# Shaping a nanobody against a cyanobacterial DNA-binding protein

The target is a protein from Cyanophyceae that contains the DNA-binding domain of a methylated-DNA-[protein]-cysteine S-methyltransferase. The site is a mostly helical surface where charged side chains mix with aromatic and small nonpolar ones. The binder is a 118-residue nanobody.

Target sequence: MAKSAAFARIKSQVLTLTYSIPVGRVSTYRSLGEHLDVMPRHVAYILTTLKEEEKADLPWYRVVSDNGAVSAPNPVKAKAQMELLAAEGVAIGPQKTILNFAAIFVAAPDLASGIPPQKRSHPAPELSD

Starting nanobody: QVQLQESGGGLVQAGGSLRLSCAGSGRLFRLTILAWFRQAPGKEREFVSSIYRIDNETVYRDSVKGRFTIARDNAANAVYLQMNSLKPEDTAVYYCAALSIALAEAYWGQGTQVTVSS

The predicted pose of the binder on its target:
């Protein structure tokens, strides 16, 4: 009972933070994990095991590994993640790493506060304010 | 493959305009994201523009912003790219793509050549 309630709360928080990541921006499993006091692999587990109806409009692909690496163990999902990011103008290099990661990264505390860092060279949606 | 087909490419002088069209099945046009990419000879395929199904939010590569406009027509199962003020650096094969967030899938067209002469 308590374990199921705690997991459901953590999952809901991960989903809420993920929904807050603006178009063309990214966060990391580590940043979300540190903010929620859970291991980064637990954040990755939540985001990689979602059902189709849970993923419909959820930008799961905007959560990446440290330093902008797209390192999902499932090659089909890693390819799709890179294609989805590219369709938002995120440039990915040949080593599956986001080329301008520092410029587009949003830390979880900034997502939780509702004040995402402004991207200077690219338009960002104003939905997160 | 075969479910997306681009058209409208061709040869145009610098400063000119072209309108690209991409047609496909209604299933593909109900996907979350429709996009245009391009690939010049010897270069990697690069993002041009995208449009989201839900709110029609658009994203543009900086170098085309203000010159290109993406639009979708759900009744026609089509997406368009209006390209104005064309420059020689816009010369490329242009590809249409449809992407599913839920299914983690992307579907690509065959491409249409755009050549901008100086």
């Amino acid at each position: 009972m308590a374990k199921s309630a705690a997991f459901a709360r953590i999952k809901s928080q991960v989903l809420t933070l993920t929904y807050s990541i603006p178009v063309g921006r990214v966060s990391t499993y580590r940043s979300l994990g540190e903010h929620l006091d859970v291991m980064p692999r637990h954040v990755a587990y939540i985001l990689t095991t979602l059902k189709e109806e849970e993923k419909a409009d959820l930008p799961w692909y905007r959560v990446v590994s440290d330093n902008g690496a797209v390192s999902a163990p499932n090659p089909v999902k890693a390819k799709a993640q890179m294609e989805l990011l590219a369709a938002e103008g995120v440039a990915i290099g040949p080593q599956k790493t986001i080329l301008n990661f520092a410029a587009i990264f949003v830390a979880a505390p900034d997502l939780a506060s509702g004040i995402p860092p402004q991207k200077r060279s690219h338009p960002a949606p104003e939905l997160s304010d | 493959q075969v479910q997306l087909q681009e058209s409208g490419g061709g040869l145009v002088q610098a400063g000119g305009s072209l309108r690209l069209s991409c047609a496909g099945s209604g299933r593909l046009f109900r996907l979350t994201i429709l996009a245009w990419f391009r690939q010049a000879p010897g270069k990697e395929r690069e993002f041009v523009s995208s449009i989201y199904r839900i709110d029609n939010e658009t994203v543009y590569r900086d170098s085309v912003k203000g010159r290109f406009t993406i639009a979708r027509d759900n009744a026609a199962n089509a997406v368009y790219l209006q390209m104005n003020s064309l420059k020689p650096e816009d010369t490329a094969v242009y590809y249409c793509a449809a992407l599913s967030i839920a299914l983690a899938e992307a579907y690509w067209g065959q491409g249409t050549q755009v050549t901008v002469s100086s």

Every structure here, and every rise, fall or tie in binding, is computed rather than measured. Numbering runs sequentially along each chain, not by an antibody scheme.

At the start, the nanobody's CDR3 loop lies across target residues E52, K55, W60, Y61, E83 and L84. CDR2 reaches the target's V23, D57, A87 and E88, while framework residues F37 and F47 cover the target's A86 and A87. Each mutant is built from, and compared with, the best design so far, called the parent sequence. Substitutions are always in the nanobody.

## The loops around the target's W60

The prediction for I101->L places it about level with the parent sequence, which stays. Like isoleucine, leucine at this CDR3 position touches target Y61 and makes a backbone hydrogen bond to W60. The pose shifts, bringing it against target D57 and L84 and the nanobody's A102 against target A56, but the extra contacts bring no clear benefit.

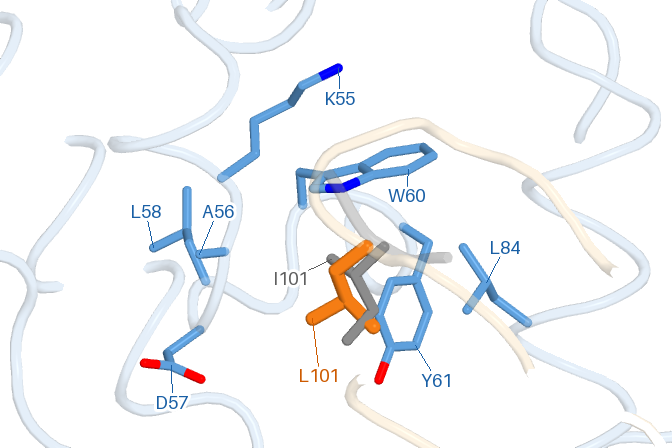
I101->L, with the old side chain in gray, the new one in orange, and target residues including D57, W60, Y61 and L84 in blue. Only one of the repeated predictions is pictured each time, with dashes for its possible hydrogen bonds; the text follows the consensus of the predictions, so the two can differ.

Binding for Y52->T + S100->R + A102->L + A106->S is expected to be far worse. In the parent sequence, Y52 hydrogen-bonds to target E88, S100 grazes L84, the A102 backbone bonds to K55 and A106 rests on E83. The mutant cannot be placed reliably on the target, and no single substitution can be blamed.

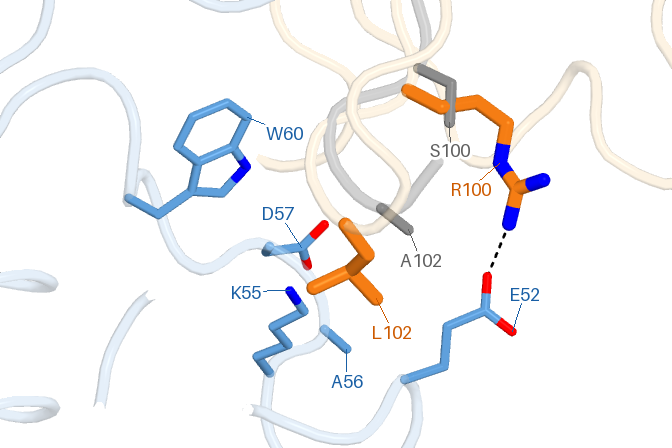
A102->L and S100->R, with target E52, K55, A56, D57 and W60.

Carrying A104->S, the nanobody underperforms the parent sequence in modelled binding. Alanine's methyl group lies against target W60, whereas serine hydrogen-bonds to K55 instead. Elsewhere, nanobody Y52 gains a hydrogen bond to target R62, and F47 loses target A86. The new polar bonds probably do not repay the lost nonpolar contact.

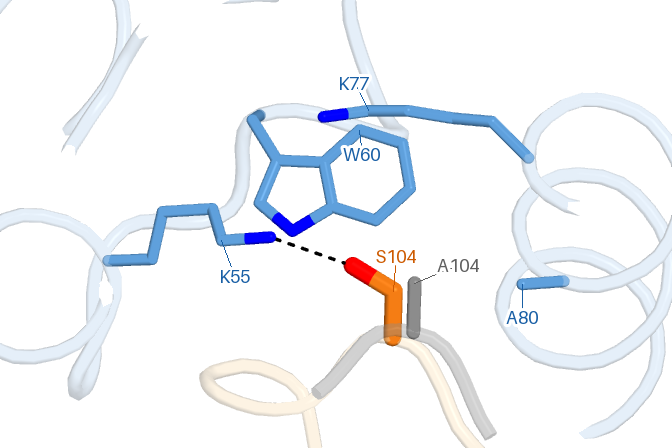
A104->S among target K55, W60, K77 and A80.

## CDR2 and the target's D57 and E88

T32->L + S50->Y + I54->L + A102->V is a large predicted loss for binding, with no dependable pose. The original residues meet the target at A56, A87, D57 and K55, respectively. The biggest jump in size is at S50, whose small side chain hydrogen-bonds to the A87 backbone, so crowding there is one possible cause.

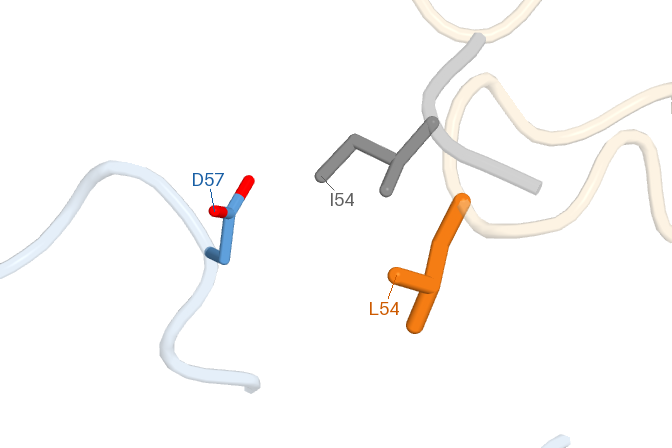
I54->L beside target D57, with the mutant laid onto the parent sequence's pose.

Modelling puts I54->K above the parent sequence, and it is carried forward. Isoleucine presses a nonpolar side chain against the acidic target D57, while lysine only brushes it. A positive charge may suit that neighbourhood better, but no salt bridge appears, and the contacts alone do not explain the gain.

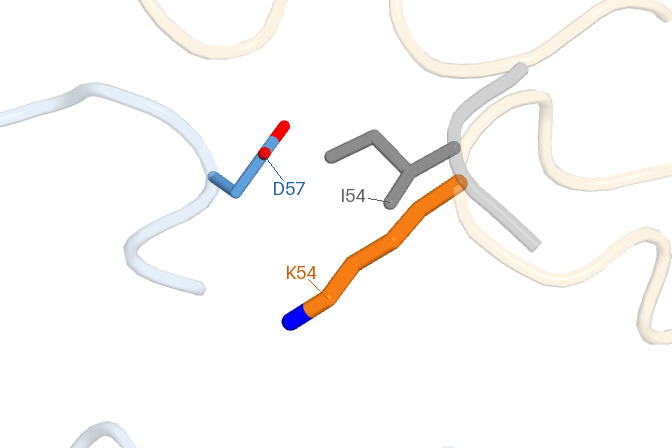
I54->K next to target D57.

With Y52->F, computed binding is better again, and this mutant becomes the parent sequence. Removing the hydroxyl costs a hydrogen bond to target E88, but the ring still lies against V23 and E88. The ring seems to be the useful part, and the hydrogen bond may not offset the cost of drawing polar groups away from water.

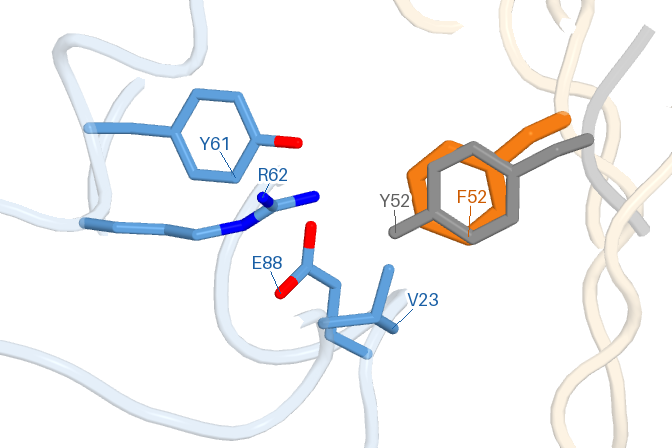
Y52->F with target V23, Y61, R62 and E88.

## CDR3 and the target's K55

The nanobody with A104->E roughly matches the parent sequence in predicted binding, so alanine stays. Glutamate keeps the contact with target W60, leans on K77 and forms salt bridges with both K55 and K77. Surface salt bridges compete with water and restrain flexible side chains, which may be why they add so little.

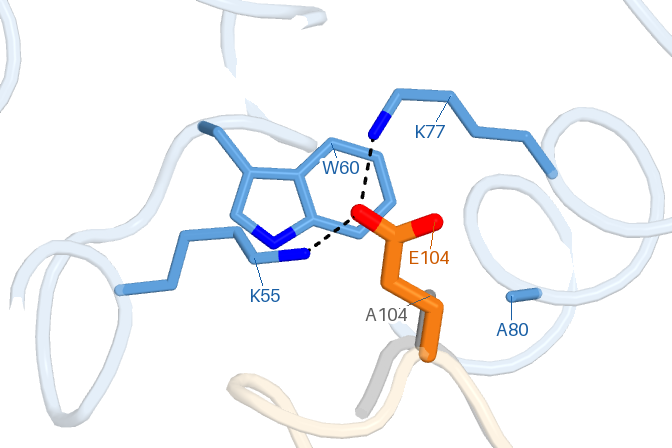
A104->E with target K55, W60, K77 and A80.

S50->T + E57->F + I101->E + A102->P is a heavy loss for modelled binding. T50 keeps the hydrogen bond to target A87, and F57 still touches V23. In CDR3, however, E101 gives up target W60 and Y61, bonding to the backbone of D57 with its charge near that acid. Proline, which has no backbone NH, meets target E52 and loses the bond to K55. Repulsion and the missing backbone bonds are both plausible causes.

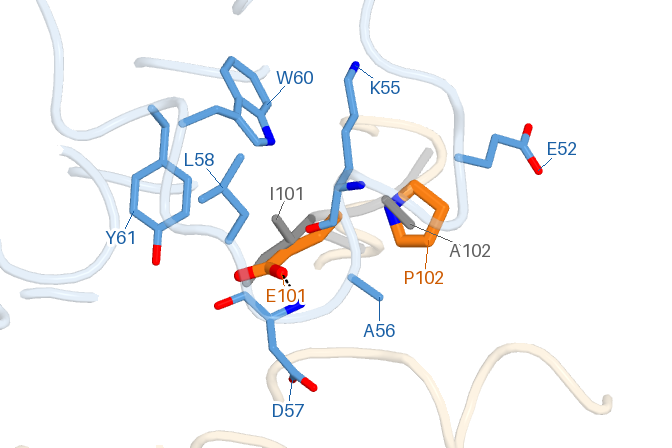
I101->E and A102->P near target E52, K55, D57, W60 and Y61.

The calculation ranks S100->F + A102->S + E105->N + A106->T below the parent sequence. F100 only skims target L84, as serine does, and N105 loses a faint contact with A80. S102 keeps the backbone bond to target K55 and also rests against it, while T106 trades packing on E83 for a hydrogen bond. The cost may lie with the neighbours, since nanobody L103 and A104 come away from target E52 and W60.

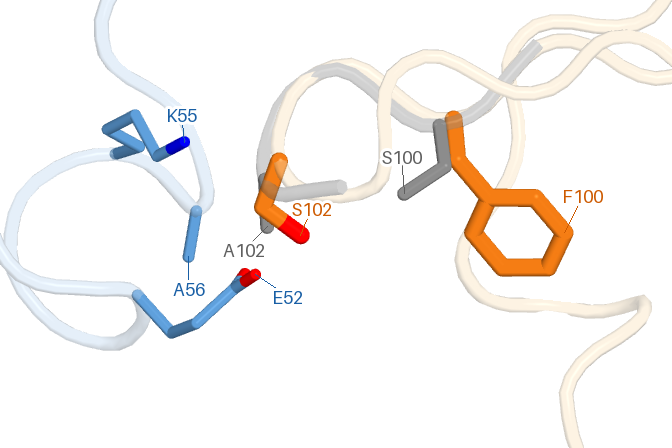
A102->S and S100->F, with target E52, K55 and A56.

## The target helix at L84 and A87

Predicted binding for I33->V is about equal to that of the parent sequence, and the substitution is not kept. This CDR1 isoleucine lightly touches target Y61 and L84, and the shorter valine reaches only L84. Nanobody I101 gains contact with target L84, while F52 loses target V23 and L99 loses target A87, changes that may roughly cancel.

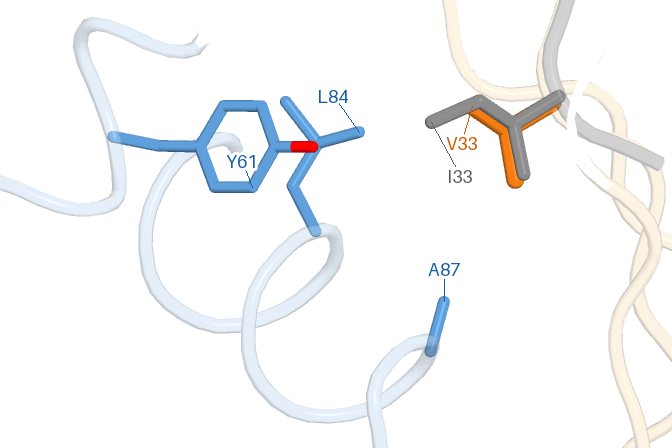
I33->V near target Y61, L84 and A87.

Carrying S50->Y alone, the nanobody falls far short of the parent sequence in expected binding, and no trustworthy pose emerges. Serine sits against target A87 and hydrogen-bonds to its backbone. Such a close approach probably leaves no room for an aromatic ring, which could also account for the earlier mutant containing Y50.

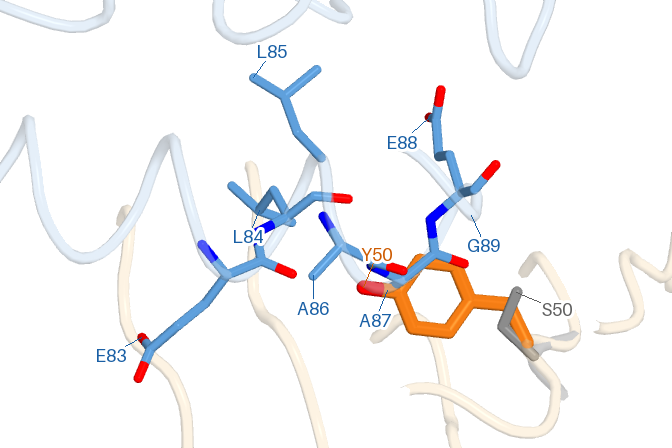
S50->Y laid onto the parent sequence's pose, beside target E83 through G89.

I33->R + S50->R + F52->N + V59->T is a large computed loss, and its position on the target is uncertain. It puts long, charged arginines where I33 and S50 approach target L84 and A87, removes the ring that covers V23 and E88, and makes the valine touching E88 more polar. Both crowding and lost nonpolar surface could contribute.

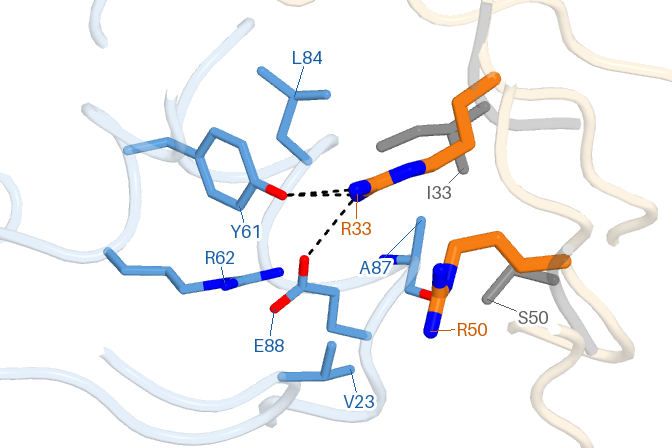
I33->R and S50->R, with target V23, Y61, R62, L84, A87 and E88.

## The target's charged patch at K55, D57 and K77

The prediction for T32->N + A102->E + A104->E + E105->K places it above the parent sequence, and all four substitutions are carried forward. In CDR1, N32 hydrogen-bonds to target D57, where threonine has no steady contact. E102 keeps the backbone bond to target K55, lies against K55 and A56, and bonds to the D57 backbone despite the nearby like charge. E104 again keeps target W60 and pairs with K55 and K77, while position 105 still only grazes A80. Nanobody F47 also gains target E88.

Since A104->E alone is about neutral, the gain probably depends on the other substitutions or on the combination.

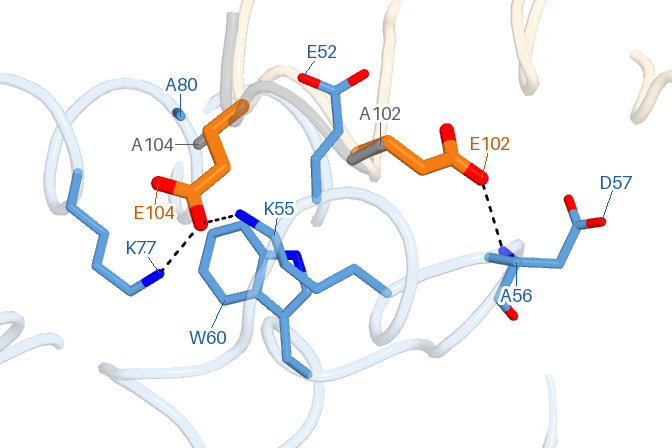
A102->E and A104->E among target K55, A56, D57, W60 and K77.

Binding for S50->G + L99->F + S100->Y + E104->M is predicted to be far worse, with no reliable pose to inspect. Glycine lacks the hydroxyl that bonds to target A87, and methionine cannot form salt bridges with K55 and K77. Rings also replace L99, which fits against target E83, L84 and A87, and S100, which hardly reaches L84. These effects cannot be separated.

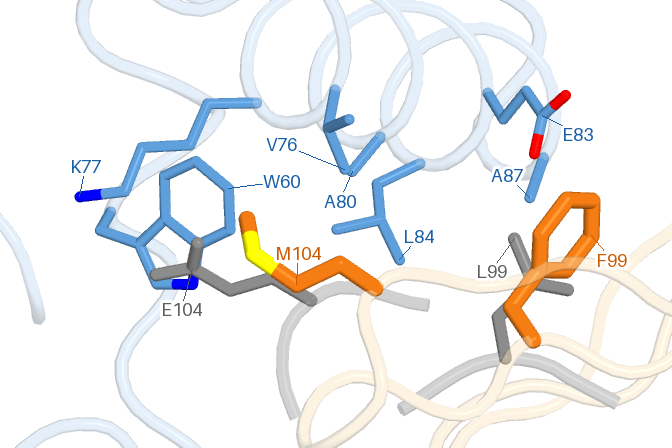
E104->M and L99->F, with target W60, K77, E83, L84 and A87.

With S50->G + K54->Y + S100->A + I101->M, the nanobody trails the parent sequence badly in modelled binding and again finds no convincing placement. The substitutions replace the lysine now resting on target D57, the serine near L84 and the isoleucine against D57 and Y61. S50->G, shared with the previous mutant, is a suspect, although neither isolates it.

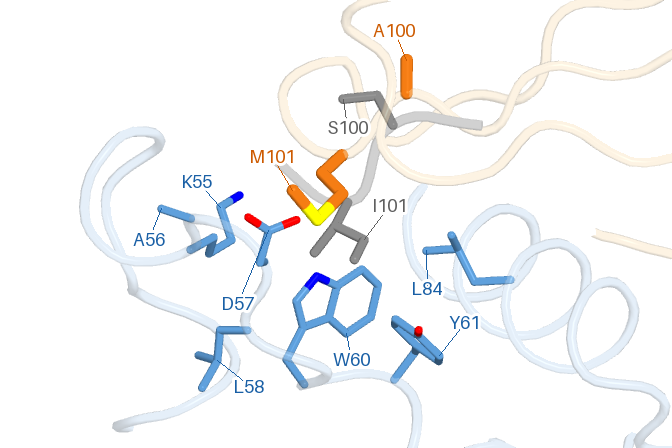
I101->M and S100->A laid onto the parent sequence's pose, near target D57, W60, Y61 and L84.

E57->W + I101->L + L103->S + E104->I is a major loss for predicted binding. W57 and L101 keep their predecessors' contacts, but S103 lets go of target E52. I104 touches target W60, K77 and A80 without the salt bridges. Nanobody F47 and A106 also lose target E88 and E83, so the damage may be spread across the interface.

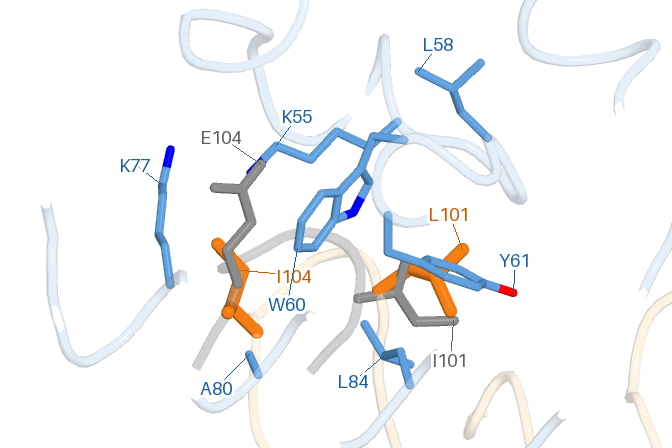
I101->L and E104->I among target K55, W60, Y61, K77 and A80.

Modelling places N32->S + F52->Y + K54->R + E102->A below the parent sequence. R54 adds a salt bridge to target D57, but S32 loses its hydrogen bond there, and nanobody I101 no longer touches it. A102 retains only the backbone bond to target K55, and Y52 leaves V23 and merely brushes Y61, R62 and E88. The new salt bridge apparently cannot make up for these losses.

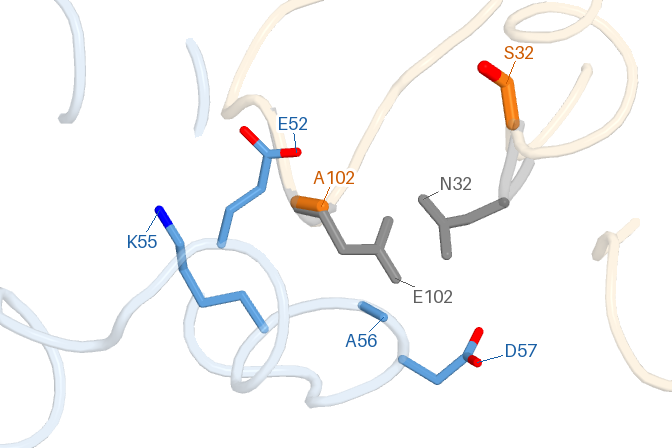
E102->A and N32->S near target E52, K55, A56 and D57.

## The whole interface

The best design carries T32->N + Y52->F + I54->K + A102->E + A104->E + E105->K. It is predicted to bind far better than the starting nanobody, and its interface is modelled with confidence.

Final nanobody: QVQLQESGGGLVQAGGSLRLSCAGSGRLFRLNILAWFRQAPGKEREFVSSIFRKDNETVYRDSVKGRFTIARDNAANAVYLQMNSLKPEDTAVYYCAALSIELEKAYWGQGTQVTVSS

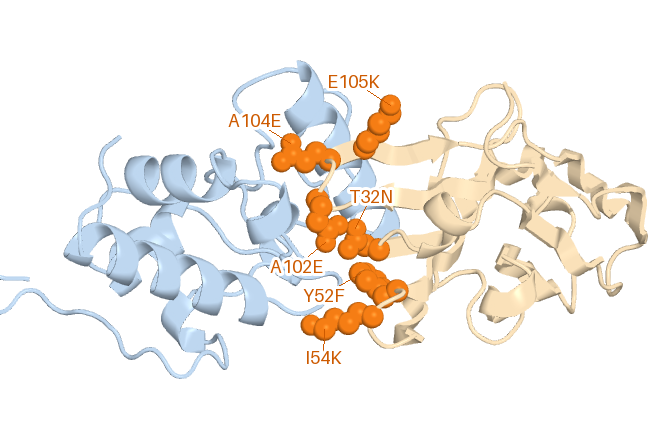
The final complex, with the target in pale blue, the nanobody in pale orange and the side chains that differ from the start as orange spheres.

The predictions favor nonpolar cover for the target's E83 to G89 stretch, supplied by nanobody F37, F47, V59 and L99, with W108 hydrogen-bonding to target E83. Position 50 does best as a small serine bonded to the target's A87 backbone. Every mutant that changes it fares far worse, although only tyrosine is tested alone. Phenylalanine is preferred to tyrosine at 52, against target V23 and E88, and lysine to isoleucine at 54, near target D57. That acid also pairs with nanobody R53 and N32.

In CDR3, the predictions favor isoleucine or leucine at 101, backbone bonds from 101 and 102 to target W60 and K55, and leucine at 103 against target E52. Position 104 accepts alanine or glutamate, both of which touch target W60. N32, E102, E104 and K105 are supported only as a group. The clearest things to avoid are a bulky ring at 50 and serine at 104, with weaker evidence against an acid at 101 or proline at 102. On this target, a new hydrogen bond or salt bridge is not expected to help if existing packing is lost to make it.